User: The target is a DUF1508 domain-containing protein from Lactobacillaceae, possibly just one domain of it: MKNAYVVKLGNLYVFEVINPYYRMTSIAREACYLDYNKAKETAESIGGKVYKVVLEEVKNEGKICLR

The starting antibody Fv, with heavy (HC) and light (LC) chains each numbered sequentially: VH: EVQLQQSGAELVKPGASVKLSCTASGFSLEYSFVHWVKQRPEQGLEWIGRIILAANIVKYDPKFQGKATITADTSSNSAYLQLSSLTSEDTAVYYCSRPDFETRRDYWGQGTLVTVSA VL: DIQMTQSPSSLSASLGGKVTITCKASQDINKYLAWYQHKPGKGPRLLIHYASTLAPGIPSRFSGSGSGRDYSFSISNLEPEDIATYYCLQQRYLHTFGGGTKLEIK

In silico complex, binder last:
């Protein structure tokens, strides 16, 4: 997955980038997904950090009909 | 009418501290970066640092570590620059600025003159 | 910690002429460079961002170019209102201004 990274600055996420302009959000689902090189550039430019987004399997503890 | 309004001119004594304000009208600073810039006629422009208000995270140029303290108050839509242990080298005009994603411009306050004089 | 070397520190040119100002970064800043105009009594004015993109409302007689560590800024068809001090600003690793270039027009 080419765009597997997000940039955070504290509890904020980079939502949109058009260099050198940034739109920030507190809502994780709104974070834009970047390739690593673009994420690194963005983080270095704003003093933020790069996070890799990974998929984790959700395991069912044998309870199939939960409601 | 989008604007950044800065506090008025300051005349202060060496060794004192001063706190400058920058207040936005016409837009929210909450998720914005606000930068502070020092301007001396003979020394040019210097970037002091910036804050992102909602996260309250500040970055400084190393030259201003210990001299400048940048803070914000999201509820008053304002950012602040405090300068401590003032000397004649701190005599300058101080600007706040806010890059704007929507218009692809930046907005600058009118500047605040700080004069440090015995 | 990025150092920006701007040249020349001052220059004088004729109306209608062309001038070129350069900035060199101490390391690669990948076009994260802006050019500002500053006049006494006014806040700085953004002319160019991302090395070569004109800010909205800026005349095309202003131009910028460069990549890596080496950047150029030019003004053609000089007008009296172009009397100002010009600054580059690197934006790759936080922010650093160049030393400025004071432009006079004879």
């Amino acid at each position: 997955m080419k765009n597997a990274y997000v940039v955070k600055l504290g509890n904020l996420y980079v939502f949109e980038v058009i260099n050198p302009y940034y739109r920030m959000t507190s809502i994780a689902r709104e974070a834009c997904y970047l390739d690593y090189n673009k994420a690194k550039e963005t983080a270095e430019s704003i003093g933020g950090k790069v996070y890799k987004v990974v998929l984790e399997e959700v395991k069912n503890e044998g309870k199939i009909c939960l409601r | 009418e989008v604007q950044l309004q800065q506090s008025g001119a300051e005349l202060v004594k060496p060794g004192a501290s001063v706190k400058l304000s920058c207040t936005a009208s016409g837009f929210s600073l909450e998720y914005s970066f606000v930068h502070w810039v020092k301007q001396r006629p003979e020394q040019g422009l210097e970037w002091i640092g910036r804050i992102i208000l909602a996260a309250n995270i500040v970055k400084y140029d190393p030259k201003f570590q210990g001299k400048a303290t940048i803070t914000a108050d999201t509820s008053s839509n304002s950012a602040y620059l405090q300068l401590s242990s003032l000397t004649s080298e701190d005599t300058a005009v101080y600007y706040c600025s806010r890059p704007d994603f929507e218009t692809r411009r930046d907005y600058w306050g009118q500047g605040t003159l700080v004069t440090v004089s015995a | 910690d990025i150092q920006m070397t701007q040249s020349p520190s001052s220059l004088s040119a004729s109306l209608g002429g062309k001038v070129t100002i350069t900035c060199k970064a101490s390391q690669d800043i990948n076009k994260y460079l802006a050019w500002y105009q500053h006049k006494p009594g006014k806040g700085p004015r953004l002319l160019i961002h991302y090395a070569s993109t004109l800010a909205p409302g800026i005349p095309s007689r202003f131009s910028g170019s460069g990549s890596g560590r080496d950047y150029s800024f030019s003004i053609s068809n000089l007008e009296p209102e172009d009397i100002a001090t010009y600054y580059c600003l690197q934006q790759r690793y936080l922010h650093t201004f160049g030393g400025g270039t004071k432009l006079e027009i004879k």

All structures and effects on binding here are computed, not measured.

Assess whether HC F33I damages binding to the target.

Expert: It does; predicted binding suffers severely. HC Phe33 rests against target Leu9, Met24 and Ile46, and the variant cannot be placed reliably. Isoleucine is also hydrophobic, so this patch probably needs the ring's size and shape.

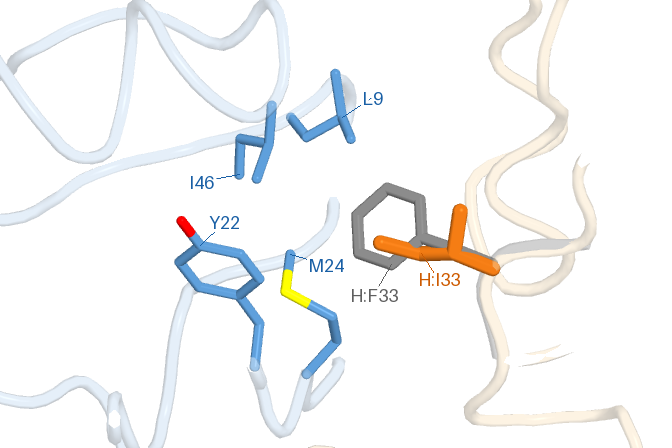
HC F33I overlaid on the earlier pose, with the old side chain gray, the new one orange, and target Leu9, Tyr22, Met24 and Ile46 blue. Only one of the repeated predictions is pictured each time, with dashes for its possible hydrogen bonds; some don't hold up in repeat predictions, and the text doesn't count them.

User: State whether HC E102Q is favourable or unfavourable for binding.

Expert: Unfavourable, by prediction. HC Glu102 forms a salt bridge with target Arg23, which glutamine only grazes. The two side chains are similar in size, which points to the lost charge as the cause.

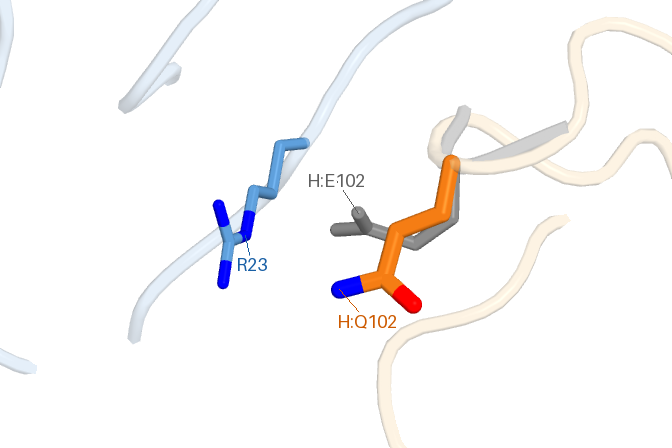
HC E102Q beside target Arg23.

User: Would HC A54I bind any differently from the incumbent?

Expert: Yes, it is expected to bind more weakly. Both residues touch target Leu12, but with isoleucine present, HC Tyr31 loses its own contact with that leucine. The added bulk may crowd it out.

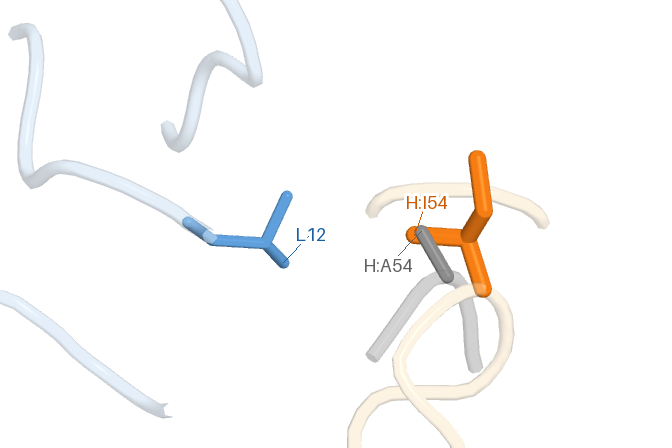
HC A54I beside target Leu12.

User: Assess whether LC Y50S damages binding.

Expert: It doesn't; modelled binding improves, and this variant becomes the incumbent. The tyrosine lies against target Asn19, whereas serine hydrogen-bonds to that residue's backbone. A short polar side chain seems a better match for this loop.

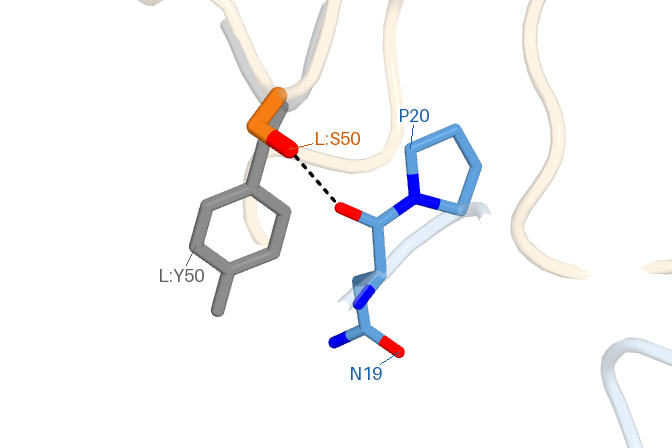
LC Y50S beside target Asn19 and Pro20.

User: Is HC F33D/R50Y/I57T favourable or unfavourable?

Expert: Strongly unfavourable in the predictions. In the incumbent, HC Phe33 covers the hydrophobic patch, HC Arg50 hydrogen-bonds to the backbone of target Ile46, and HC Ile57 touches target Leu9. No dependable binding arrangement emerges for the variant. Burying aspartate's charge is a plausible cost, but the three edits cannot be judged separately.

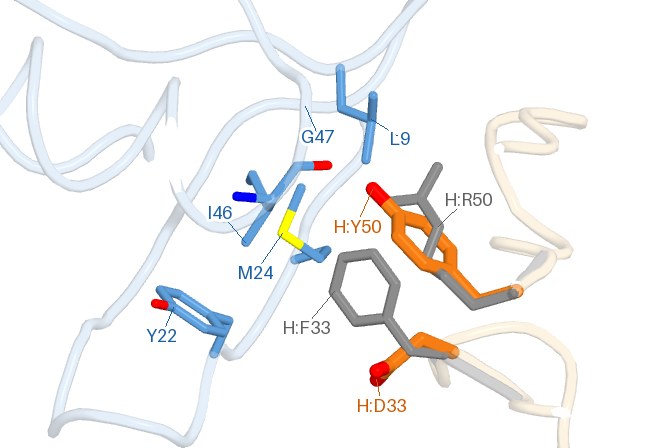
HC F33D/R50Y overlaid on the earlier pose, with target Leu9, Tyr22, Met24, Ile46 and Gly47.

User: Would HC I52V/R104L together with LC H49V change binding?

Expert: Yes, it is predicted to be stronger, and all three edits are kept. HC Val52 only skims target Leu9 and Leu12, where isoleucine sits closely. HC Leu104 retains the packing and backbone hydrogen bond with target Tyr21 but gives up target Ile18. LC Val49 keeps target Pro20 and loses target Tyr21, while LC Arg92 drops a hydrogen bond to the backbone of target Glu41. These losses don't explain the gain, and no single edit can be credited.

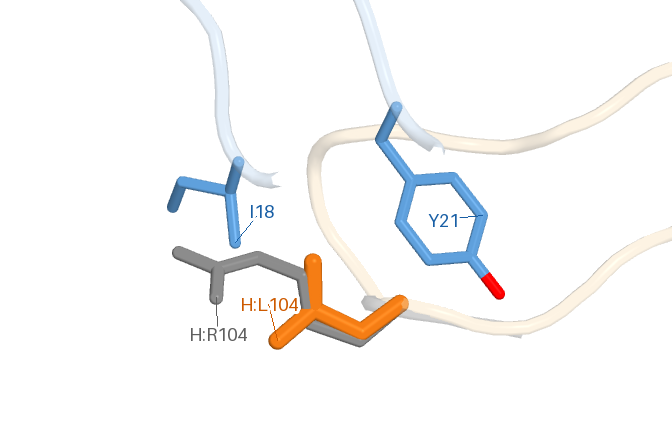
HC R104L beside target Ile18 and Tyr21.

User: Assess whether HC A55S harms binding.

Expert: It does; computed binding falls sharply. HC Ala55 sits against target Leu12, and with serine the placement of the antibody becomes uncertain. There may be little room for a hydroxyl beside that leucine, or no partner for it.

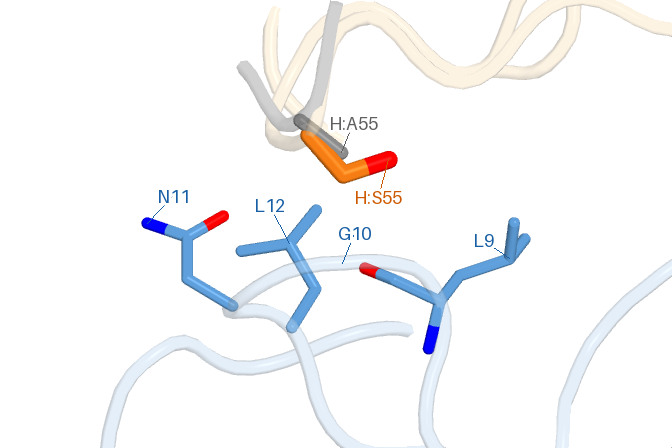
HC A55S overlaid on the earlier pose, with target Leu9, Gly10, Asn11 and Leu12.

User: State whether LC S50Y is favourable or unfavourable.

Expert: Highly unfavourable, as modelled. LC Ser50 now hydrogen-bonds to both the backbone and side chain of target Asn19. Restoring tyrosine trades those bonds for packing, and a contact gained between HC Val52 and target Leu9 doesn't compensate. Serine is preferred in both backgrounds, which suggests that its hydrogen bonding matters.

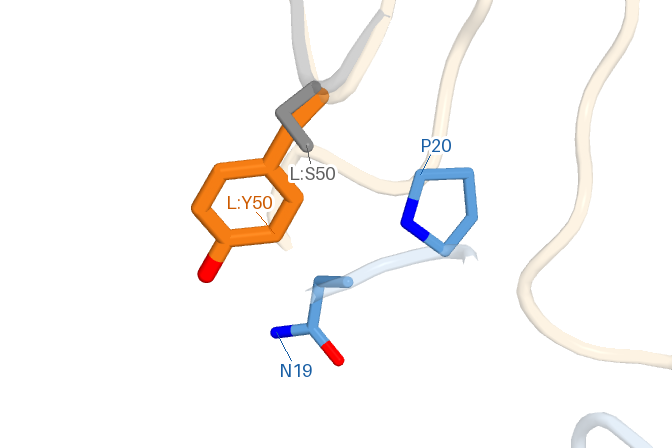
LC S50Y beside target Asn19 and Pro20.

User: Would HC A55G bind any differently from the incumbent?

Expert: Yes, more strongly by prediction, making it the new incumbent. Glycine only brushes target Asn11 and Leu12, but HC Val52 and Ile57 now settle against that leucine. Removing alanine's methyl may let the loop sit closer or bend more freely. A tight space would also fit the serine result.

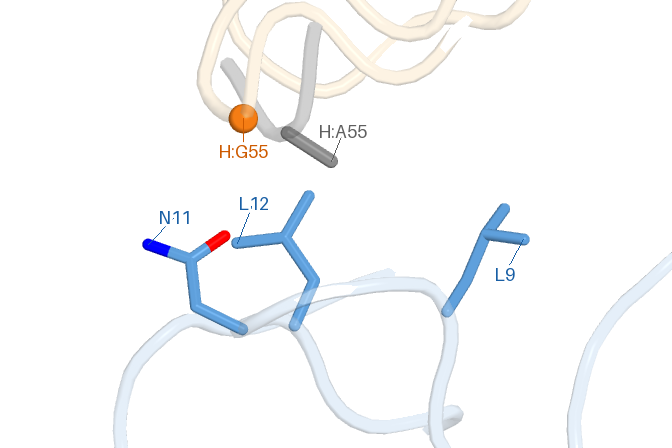
HC A55G beside target Leu9, Asn11 and Leu12.

User: Assess whether LC Y93G damages binding.

Expert: It does; predicted binding suffers greatly. Tyrosine's packing against target Glu44 gives way to backbone hydrogen bonds with target Glu44 and Ser45. LC Tyr32 gains contact with target Ser45 but loses its hydrogen bond to target Glu41. LC Arg92 also stops resting on that glutamate, and HC Lys59 leaves target Gly47. Glycine probably lets the loop rearrange, at a cost the new bonds cannot repay.

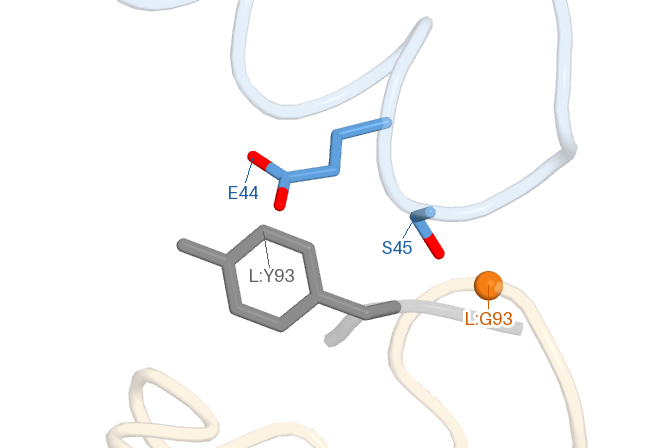
LC Y93G beside target Glu44 and Ser45.

User: Is HC D100P favourable or unfavourable?

Expert: Unfavourable, as computed. Proline presses against target Tyr21, which aspartate hardly reaches. LC Val49 and Gln91 also gain contacts with that tyrosine, and LC Tyr32 with target Pro20. However, HC Phe101 loses target Glu16 and Val17, and HC Lys59 loses target Gly47. Proline's rigid backbone may pull the neighbouring phenylalanine away from the target strand.

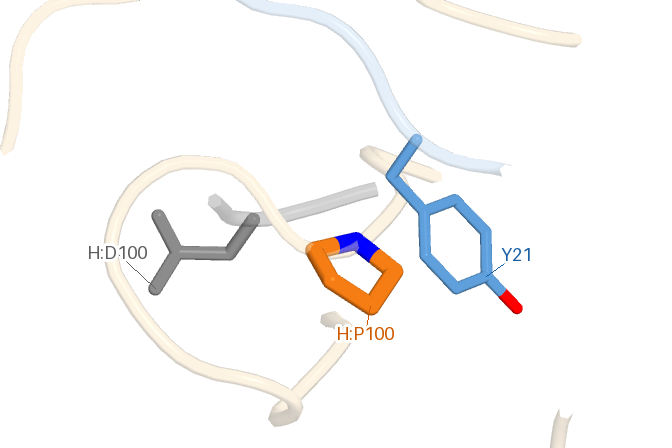
HC D100P beside target Tyr21.

User: Would HC N56S make a difference to binding?

Expert: No, essentially none is predicted, so the incumbent stays. Neither asparagine nor serine makes lasting contact with the target, which probably explains the tolerance.

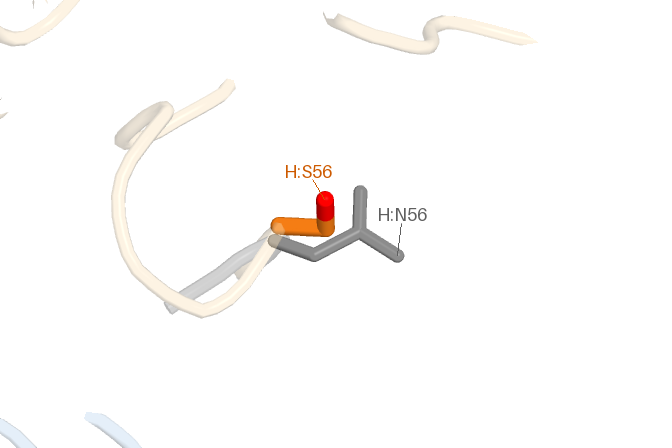
HC N56S, with no target residue near enough to draw.

User: Assess whether HC L104R damages binding.

Expert: It doesn't; modelled binding is stable, and the incumbent keeps leucine. Arginine regains target Ile18 to no evident benefit, while both residues pack against target Tyr21 and hydrogen-bond to it through their backbone. This hints that the earlier three-edit gain owes more to HC I52V, LC H49V or both, though the background has since changed.

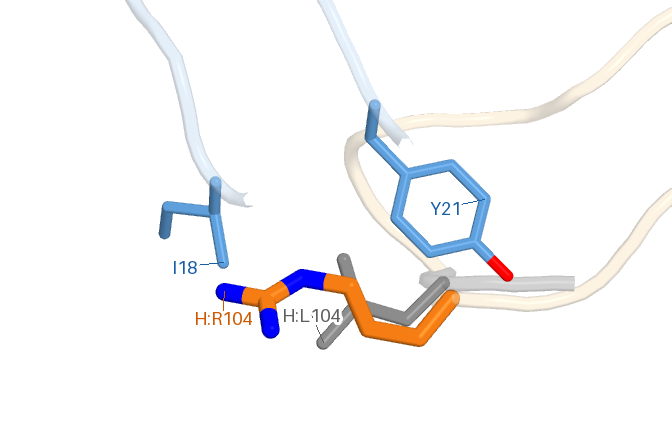
HC L104R beside target Ile18 and Tyr21.

User: State whether LC V49I is favourable or unfavourable.

Expert: Neither; it looks neutral in the predictions, and valine stays. This framework position touches target Pro20 either way. The longer isoleucine also reaches target Tyr21, a contact that appears to add little.

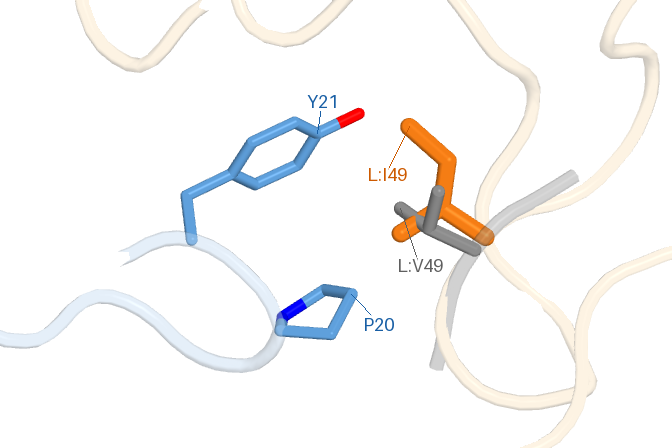
LC V49I beside target Pro20 and Tyr21.

User: Would HC Y31F bind any differently from the incumbent?

Expert: No, expected binding is about the same, so tyrosine remains. Both rings lie against target Leu12. Phenylalanine gives up the hydrogen bond to target Ser26 but packs along target Met24, Thr25 and Ser26, perhaps an even trade.

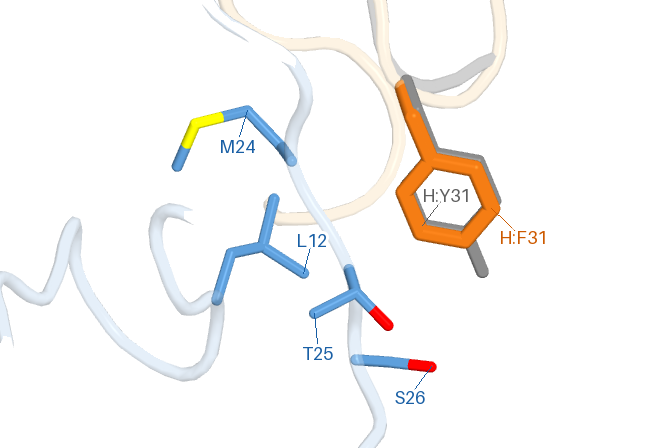
HC Y31F beside target Leu12, Met24, Thr25 and Ser26.

User: Which design is best overall?

Expert: The one carrying HC I52V/A55G/R104L and LC H49V/Y50S. It is predicted to bind far better than the start, with a confidently modelled interface.

Its sequence: VH: EVQLQQSGAELVKPGASVKLSCTASGFSLEYSFVHWVKQRPEQGLEWIGRIVLAGNIVKYDPKFQGKATITADTSSNSAYLQLSSLTSEDTAVYYCSRPDFETLRDYWGQGTLVTVSA VL: DIQMTQSPSSLSASLGGKVTITCKASQDINKYLAWYQHKPGKGPRLLIVSASTLAPGIPSRFSGSGSGRDYSFSISNLEPEDIATYYCLQQRYLHTFGGGTKLEIK

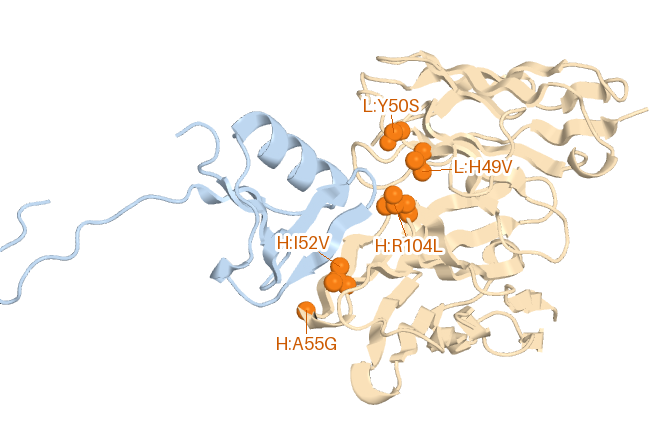
The final complex, with the target pale blue, the binder pale orange and side chains that differ from the start as orange spheres.

User: What does this target want from a binder?

Expert: The predictions favour hydrophobic cover for target Leu9, Leu12, Met24 and Ile46, with phenylalanine at HC 33 supported by HC Val52, HC Ile57 and either tyrosine or phenylalanine at HC 31. Beside target Leu12 they favour small residues, alanine at HC 54 and glycine at HC 55. HC Phe101 spans target Glu16 to Ile18 and Tyr21 to Arg23 and looks central, though no variant replaces it. Glutamate is preferred to glutamine at HC 102, although its salt bridge is not evident in the final complex.

On the LC, the predictions favour a small hydrogen-bonding serine at 50 facing target Asn19. They also favour keeping LC Tyr93, which joins LC Asn30, Tyr32 and Arg92 along the target helix bearing Glu41, Glu44 and Ser45. HC 56, HC 104 and LC 49 allow some variation.

They disfavour losing the ring at HC 33, adding bulk at HC 54, HC 55 or LC 50, and placing proline at HC 100 or glycine at LC 93. An edit that adds contacts locally can still weaken predicted binding, so check what its neighbours lose.